# A helical minibinder on the surface of RlmH

The target is bacterial ribosomal RNA large subunit methyltransferase H, or RlmH, an enzyme that methylates 23S ribosomal RNA. Its site is formed by helices near the two ends of the chain and their adjoining loops, where aromatic and aliphatic side chains lie among polar and charged ones. Every structure described here is a prediction, and every binding outcome is inferred from those structures without any measurement.

The target sequence is: MEFDPQRFNGKFVKIEVLGSGTGAPDWVSTGFEVYQKRLPPECRLLLTECPIAKRKKGARAEDYRNAEAEQFTRLLKPSAYVIALDKSGTQIETEALSMRLEKWMMEYPLVQIMIGGPDGLSSAVLRRANWIMSLSTFTFPHFLVRILIAEQIYRAWSVLKNHPYHK

The starting binder, of 73 residues, is: DDDDDDEEELEEFIATLKFFAAIDPDSISPDLMEVLAGAFEMVIKKNPGSNPELIEEAIELFEAVVERWRKSR

Backbone model:
């Protein structure tokens, strides 16, 4: 093979959101799709739901995080740029996120964004991330995070292409 | 279990409305507000009187979010 596709992957990126929890409410899926449908083929947004551990019955938060970590490990690709959404992460403004998106489009065919369950992401999963990002200091309803990240990706794309949405 | 799922869904949506009521309304784009309004309609239709106290809370919160957003425009 004479051609290294990764050296020329400057036009297309797939952004896969790995969201903890199956069976999200219809309004969540509908909200995510608003932004998914607006993104062009060169910046495709996808959602993959991951099962979460059953709650309660004397289990600790760490037990839930660890059970969910195996789900993420199974889905993460070695060649992907991996982002973890976590309150401990870096908050970023739209312009800075847009600059990162441009770099990802040049360097990575796949970006995977992990959203933990109600108890967050395990430390093992966080260590596997290339970058830990925070959307806010607020505690989010975890299904809402899916819509918020979709909106932030679309807003960053709009800035990159001088689309008026970011305004 | 379906009834429990519906009540959890309504509680999750109320938490979503509280989030939007707490953030800077200038950060809410018109499209995101439309998404929220569509979500409100879907949730209210699905729960037509099965939990009136939660429905009333959702309506009050949604109205507060919309009012703050309109004033920020």
């Amino acid at each position: 093979m004479e051609f290294d596709p990764q050296r020329f992957n400057g036009k297309f990126v797939k952004i896969e959101v790995l969201g903890s929890g199956t069976g999200a409410p219809d309004w969540v899926s509908t909200g995510f799709e608003v932004y998914q449908k607006r993104l062009p083929p060169e910046c495709r947004l996808l959602l993959t739901e991951c099962p979460i551990a059953k709650r309660k019955k004397g289990a600790r938060a760490e037990d839930y995080r660890n059970a969910e970590a195996e789900q993420f490990t199974r889905l993460l690709k070695p060649s992907a740029y991996v982002i973890a959404l976590d309150k401990s992460g870096t908050q970023i403004e739209t312009e800075a996120l847009s600059m990162r998106l441009e770099k990802w489009m040049m360097e990575y065919p796949l970006v995977q964004i992990m959203i933990g369950g109600p108890d967050g992401l395990s430390s093992a999963v966080l260590r596997r991330a290339n970058w830990i990002m925070s959307l806010s200091t607020f505690t989010f309803p975890h299904f809402l995070v899916r819509i918020l990240i979709a909106e932030q990706i679309y807003r960053a794309w709009s800035v990159l292409k001088n689309h008026p949405y970011h305004k | 279990d379906d009834d429990d799922d519906d009540e959890e869904e309504l509680e999750e949506f109320i938490a979503t409305l509280k989030f939007f009521a707490a953030i800077d309304p200038d950060s809410i784009s018109p499209d995101l507000m439309e998404v929220l309004a569509g979500a409100f309609e879907m949730v209210i239709k699905k729960n037509p009187g099965s939990n009136p106290e939660l429905i009333e809370e959702a309506i009050e919160l949604f109205e507060a979010v919309v009012e703050r957003w309109r004033k920020s425009r």

This binder meets the target with its first two helices and the loop between them. Each candidate is made from, and compared with, the best design so far, called the template. Replacements always refer to the binder.

## The W27 and L144 surfaces

Should F13V/D31F/A39V be adopted, the target is predicted to be held far more weakly. In the template, F13 and A39 both rest against target W27, while D31 forms a salt bridge with target R38 and touches Y165. The candidate has no reliably modelled position on the target. It changes the fit around the tryptophan and removes a charge partner for the arginine, and either could be responsible.

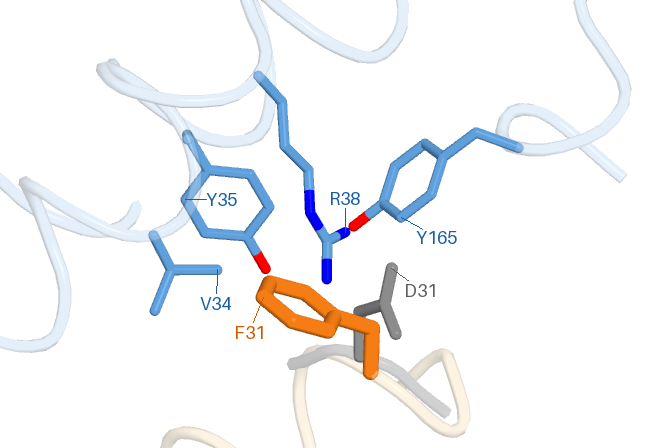
D31F, overlaid on the earlier pose, is shown near target V34, Y35, R38 and Y165, with the old side chain gray, the new one orange and target residues blue. Each close-up shows one of several predicted models, with close polar atoms joined by dashes; only those that persist from model to model count as bonds in the text.

The computed effect of A15L/F20K/A22I on binding is strongly unfavorable. In the template, A15, F20 and A22 meet target P141, L144 and F138, respectively, but the candidate cannot be placed with confidence. Lysine brings a charge to a nonpolar surface, and the enlarged alanine positions may crowd their partners.

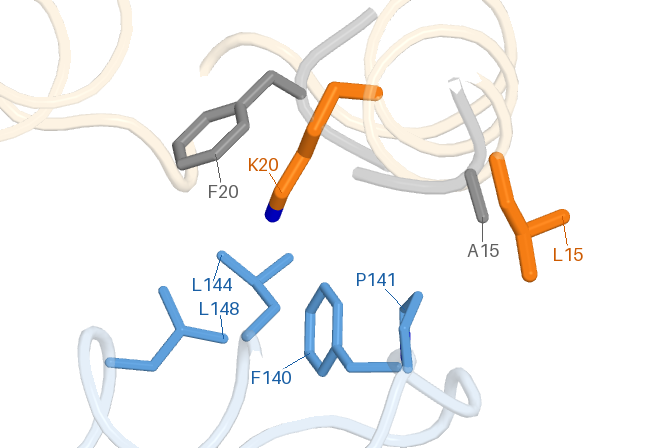
F20K and A15L are shown with target F140, P141, L144 and L148.

With T16S in place, predicted binding rises. Threonine touches target W27 and L144, whereas serine, one methyl group smaller, keeps only L144. Elsewhere, binder F20 gains contact with target L148, and binder L32 with target E151. Removing the methyl group plausibly lets the neighboring side chains settle closer. T16S enters the template.

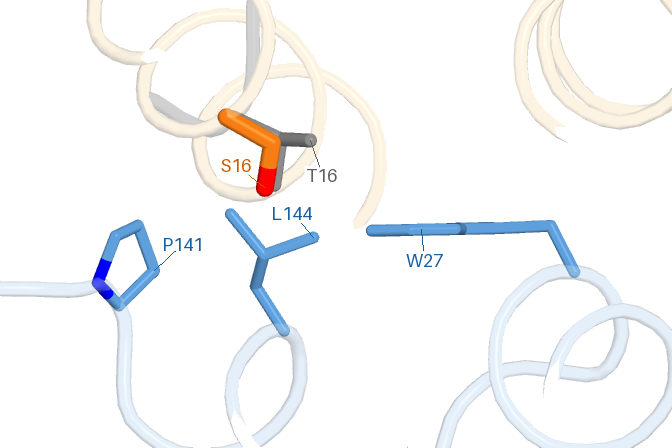
T16S is shown with target W27, P141 and L144.

## The P25 edge and the second helix

E9D/V35A yields a binder that, compared with the template, is expected to grip the target much less firmly. Template E9 lies against target P25 and W27, and V35 sits on target V34, Y35 and I147. No dependable complex emerges for the candidate. Alanine could leave a gap in that hydrophobic patch, although this pair alone cannot separate its effect from that of the shorter acid.

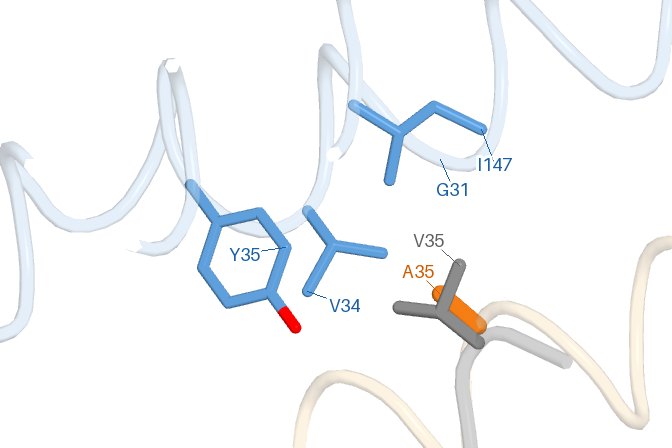
V35A is shown with target G31, V34, Y35 and I147.

Swap in E9R/F13M/L32A and the predicted result is a far weaker binder. Its placement is uncertain, so only the old contacts offer guidance. The replacements reverse a charge beside target P25 and exchange the ring against target W27 for a flexible chain. They also shorten L32, which touches target E151 and shares a backbone hydrogen bond with target Y35. Any of these may contribute.

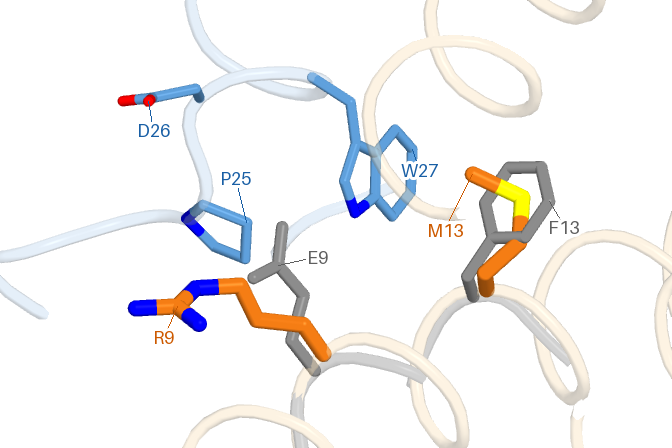
E9R and F13M, overlaid on the earlier pose, are shown with target P25, D26 and W27.

Should E12Q/A22S/M42Q be adopted, the modelled hold on the target weakens. Q12 meets target F143 more fully than glutamate does, and binder K46 gains a salt bridge with target D26. However, S22 only grazes target F138, Q42 largely withdraws from methionine's partners on the target, D26, W27 and T30, and binder V35 loses target I147. The added polar groups appear to be poor substitutes for nonpolar cover.

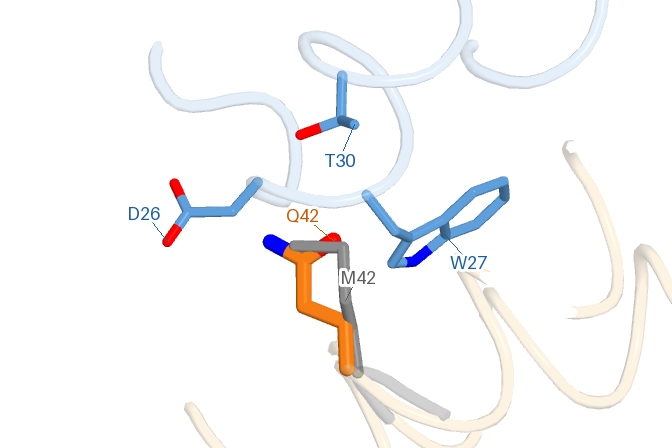
M42Q is shown with target D26, W27 and T30.

## The aromatic contacts and the connecting loop

For F13K/F20I, the computed effect on binding is heavily unfavorable. The template's phenylalanines cover target W27 and the L144/L148 pair, and the candidate finds no trustworthy binding position. Lysine lacks a flat face to offer the tryptophan, while isoleucine branches close to the backbone and may fit the leucines poorly. Their separate costs are unknown.

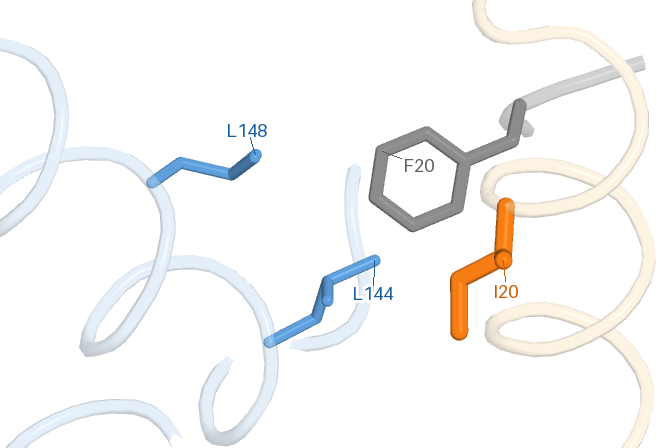
F20I is shown with target L144 and L148.

With F13L/S29V/L32F in place, predicted binding falls steeply. L13 makes only glancing contact with target W27. V29 touches target Y165 but cannot make serine's hydrogen bond to target E151. F32 spreads across target Y35, I147 and E151, and binder E12 gains target P25, yet binder F19, A22 and V35 lose target L148, F138 and I147, respectively. The larger ring may gain its contacts at its neighbors' expense.

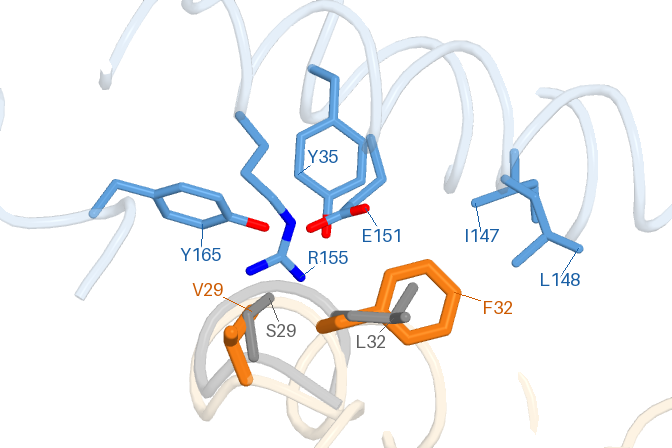
L32F and S29V are shown with target Y35, I147, L148, E151, R155 and Y165.

D5R/F19Y yields a binder expected to grip the target more firmly than the template does. Position 5 has no persistent contact with either side chain. Y19 retains phenylalanine's contacts with target F138, F140, L144 and L148 and also reaches S136, as suits a ring with a polar tip. Binder E12 and S16 gain target F143 and W27, respectively, while D31 lies less closely against target R38 and L32 loses its backbone hydrogen bond. Tyrosine offers the more direct explanation, but arginine could help by offsetting the binder's very acidic start. Both are carried forward.

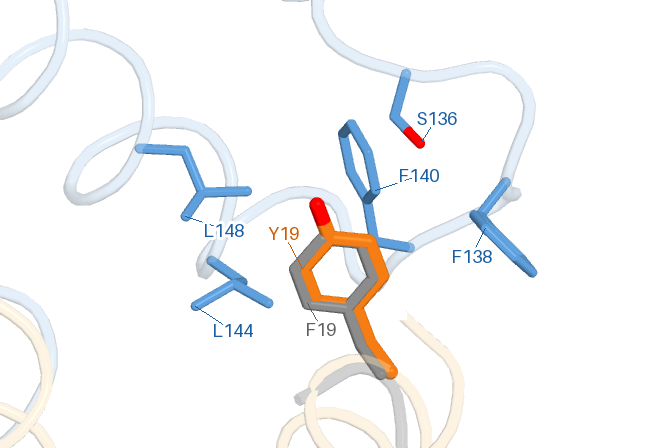
F19Y is shown with target S136, F138, F140, L144 and L148.

Swap in E9A/L32V and the binder is predicted to end up much weaker. Both side chains shrink, one where the template meets target P25 and W27 and the other where it meets target E151. The complex is too uncertain to show which reduction matters more.

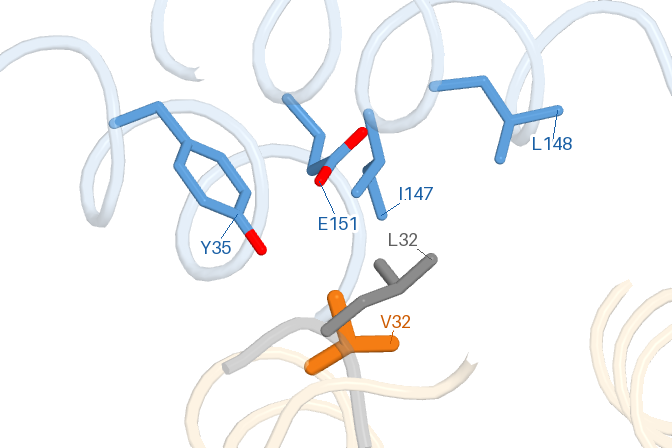
L32V is shown with target Y35, I147, L148 and E151.

## The first helix and the flanks of the site

Should S16Y be adopted, the target is expected to be held far more weakly. Tyrosine keeps serine's partners, target W27 and L144, and adds I147 and L148. New hydrogen bonds also link binder E9 to target W27 and binder S27, through a backbone group, to target R155. But binder Y19 and F20 both lose target L144, and E12 shifts from target F143 to P141. The bulky ring seems to displace better-fitting neighbors, so additional contacts need not mean a better interface.

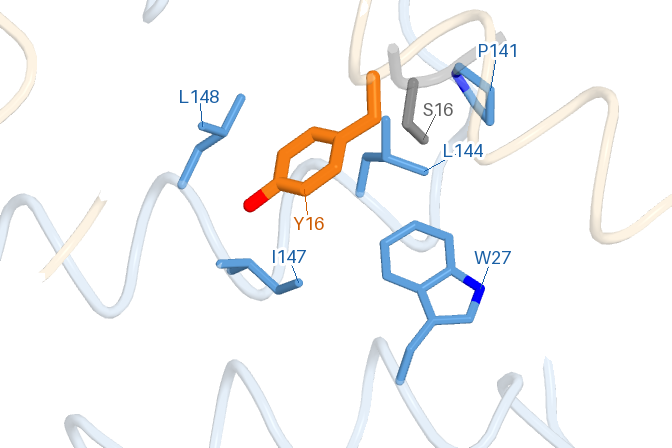
S16Y is shown with target W27, P141, L144, I147 and L148.

The computed effect of E9D on binding is essentially null. The shorter acid stays against target P25, and a backbone hydrogen bond replaces its packing with target W27. Binder R5 gains a hydrogen bond to the backbone of target A24, E12 reaches target P25, and K46 pairs with target D26, all without clear benefit. The template keeps E9. Since aspartate is tolerated here, V35A becomes the likelier cause of the earlier E9D/V35A result.

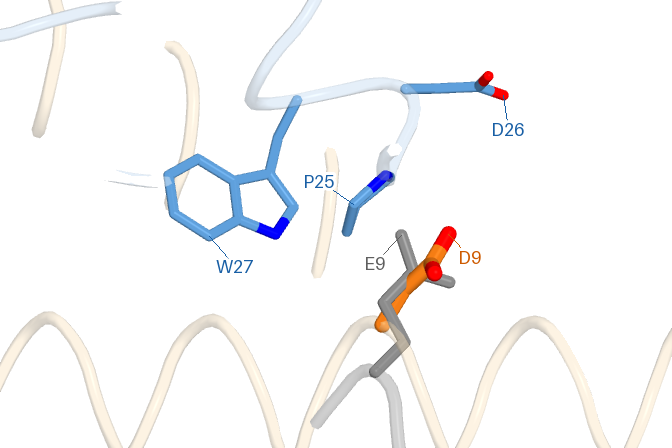
E9D is shown with target P25, D26 and W27.

With F13L/S16W/L32F in place, modelled binding drops sharply. No convincing pose remains to compare with the template's contacts at target W27, L144 and E151. Crowding by tryptophan would agree with the S16Y result, but F13L and L32F have also appeared together in another predicted heavy loss.

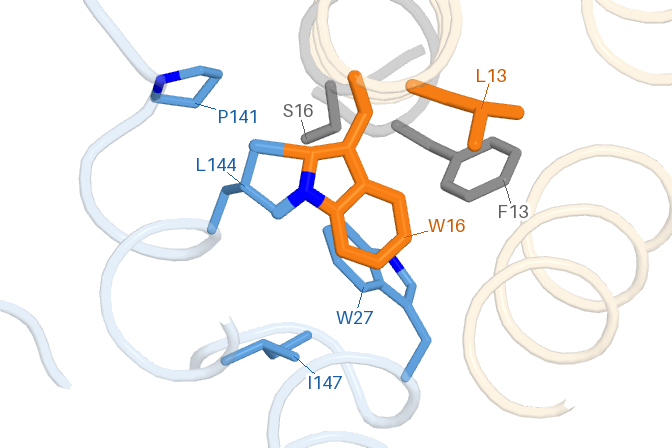
S16W and F13L are shown with target W27, P141, L144 and I147.

S29I/A39Y/M42T yields a binder with a far looser predicted grip than the template's. The binder shifts on the target. I29 trades serine's hydrogen bond to target E151 for contact with V34, Y35, R38 and Y165. Y39 still meets target W27, but T42 loses methionine's contacts. Despite some new contacts elsewhere, binder Y19 and I23 leave target F138, and F20 leaves target L148. The new shape of the binder's face apparently disturbs the fit of even the unchanged first helix.

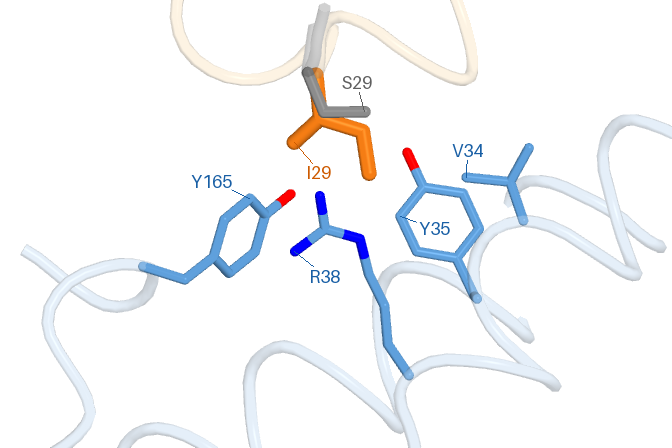
S29I is shown with target V34, Y35, R38 and Y165, with the old binder overlaid on the new pose.

Swap in S16T and the model gives a weaker binder. Threonine touches target W27 and L144 just as serine does, but binder F20 loses target L148, the contact it gained with T16S. This reversal supports the inference that even one extra methyl group at position 16 hinders packing nearby.

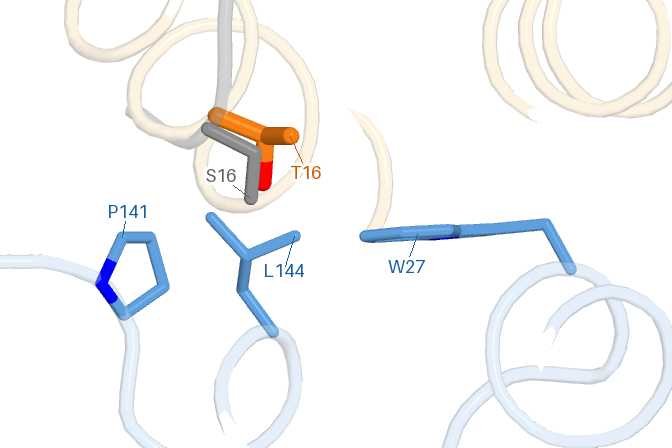
S16T is shown with target W27, P141 and L144.

## The rim and the leucine patch

Should I23F/D31M/M42F be adopted, the predicted hold on the target becomes much weaker. Position 23 moves from target F138 to F140. M31 touches target V34, Y35, R38 and Y154 but forfeits the salt bridge to R38, and F42 retains only target D26. Binder R5 and Y19 gain hydrogen bonds to the target backbone, yet Y19 leaves target L144 and L148, and E12 leaves target F143. These rim replacements seem to pull the binder out of register with the hydrophobic center.

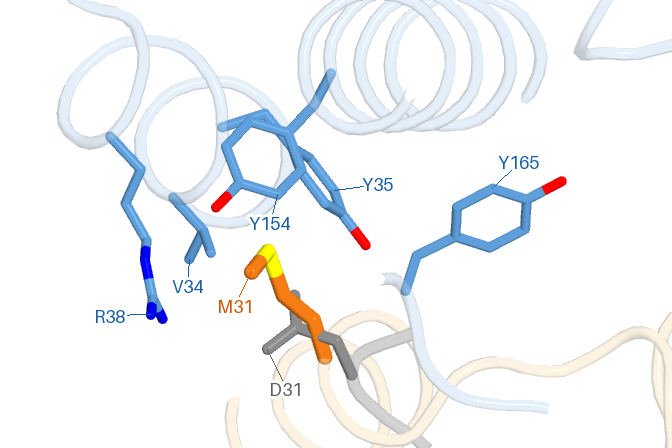
D31M is shown with target V34, Y35, R38, Y154 and Y165.

For E9D/F20L/F40V, the computed effect on binding is favorable. D9 keeps target P25 but releases W27, as S16 also does. L20 keeps target L144 but releases L148, and position 40 has no lasting target contact before or after. The gain appears at binder Y19, which now hydrogen-bonds to target S136 and touches T139 and P141. Because E9D alone changes little, the smaller residues at 20 and 40 may be what lets the tyrosine settle, though neither is tested alone. All three join the template.

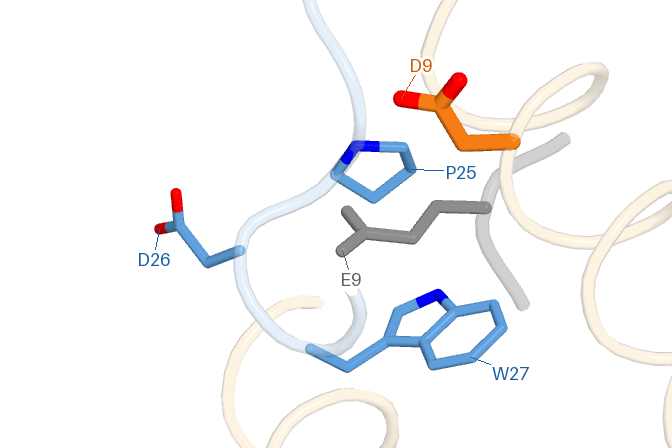
E9D is shown with target P25, D26 and W27.

With D6A/F13L/I55L in place, predicted binding falls. Positions 6 and 55 stay clear of the target, and L13 still touches target W27. Binder L32 loses target E151, while K46 gains a salt bridge with target D26. Leucine may cover the tryptophan less well than phenylalanine, but the contacts do not settle the cause.

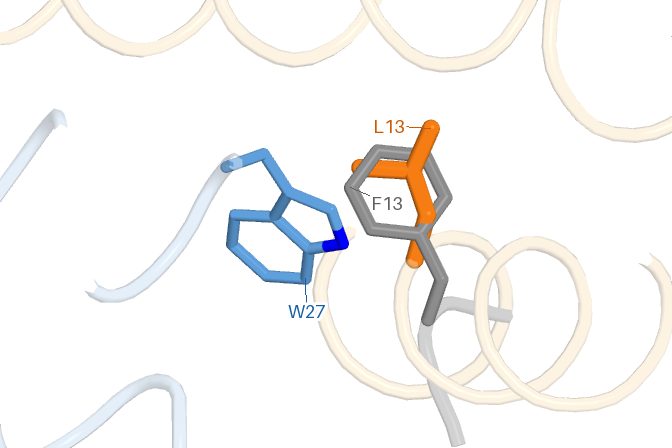
F13L is shown with target W27.

D9E/A21L yields a binder expected to grip far less firmly than the template. E9 only brushes target P25, and position 21 has no stable target contact in either form. Binder Y19 loses target T139 and P141, and E12 loses target F143. In return, S29 touches target Y165 and L32 regains its backbone hydrogen bond with target Y35. The two acids performed alike earlier, so an indirect effect of L21, or a new preference for aspartate in this template, may be involved.

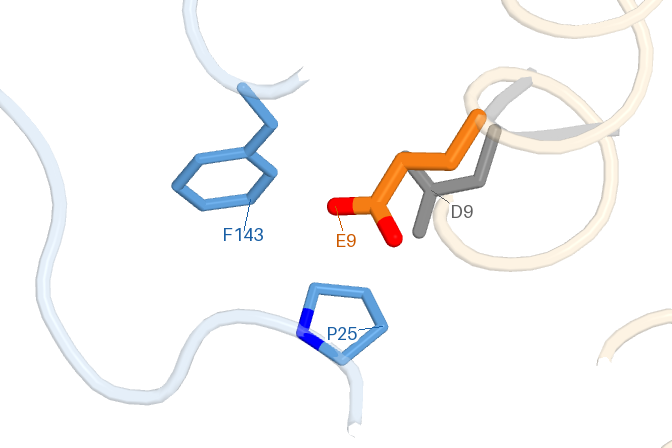
D9E is shown with target P25 and F143, with the old binder overlaid on the new pose.

## The interface as a whole

The best design carries D5R/E9D/T16S/F19Y/F20L/F40V. It is predicted to bind far better than the starting binder, with a confidently modelled interface.

Its sequence is: DDDDRDEEDLEEFIASLKYLAAIDPDSISPDLMEVLAGAVEMVIKKNPGSNPELIEEAIELFEAVVERWRKSR

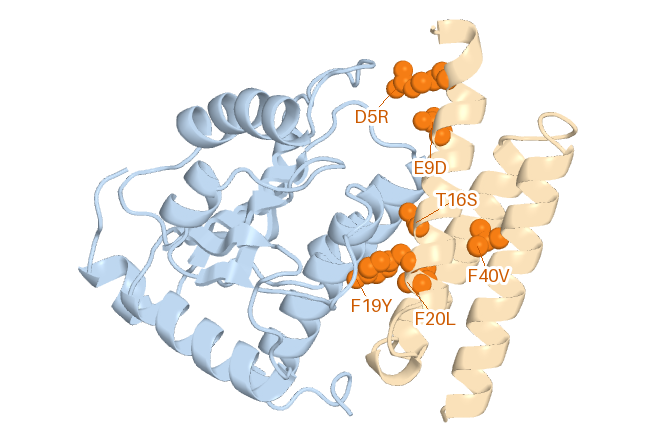
The final complex is shown with the target pale blue, the binder pale orange and the side chains that differ from the start as orange spheres.

The predictions favor a first helix that fits closely over the target's hydrophobic center. The clearest requirement is a small residue at binder position 16, where serine outperforms threonine and tyrosine. Beside it, Y19 lays its ring among target F138, F140, L144 and L148 and hydrogen-bonds to S136. L20 covers target L144, while A22 and I23 flank target F138. At the edge, D9 and E12 meet target P25 and F143.

The models also favor nonpolar cover for target W27 from binder F13, A39, M42 and V43, and medium-sized aliphatic residues at 32 and 35 against the target's helices. The rim appears to suit polar partners: binder S29 hydrogen-bonds to target E151 and Y165, and binder D31 hydrogen-bonds to target Y35 and forms a salt bridge with R38. These preferences are less certain, since they rest on combined replacements.

The predictions argue against bulk at position 16 and, more tentatively, against charge on the hydrophobic patches, trimming positions 32 and 35, or making 29 and 31 nonpolar. Above all, they disfavor new contacts that come at the cost of the first helix's fit against target F138, L144 and L148.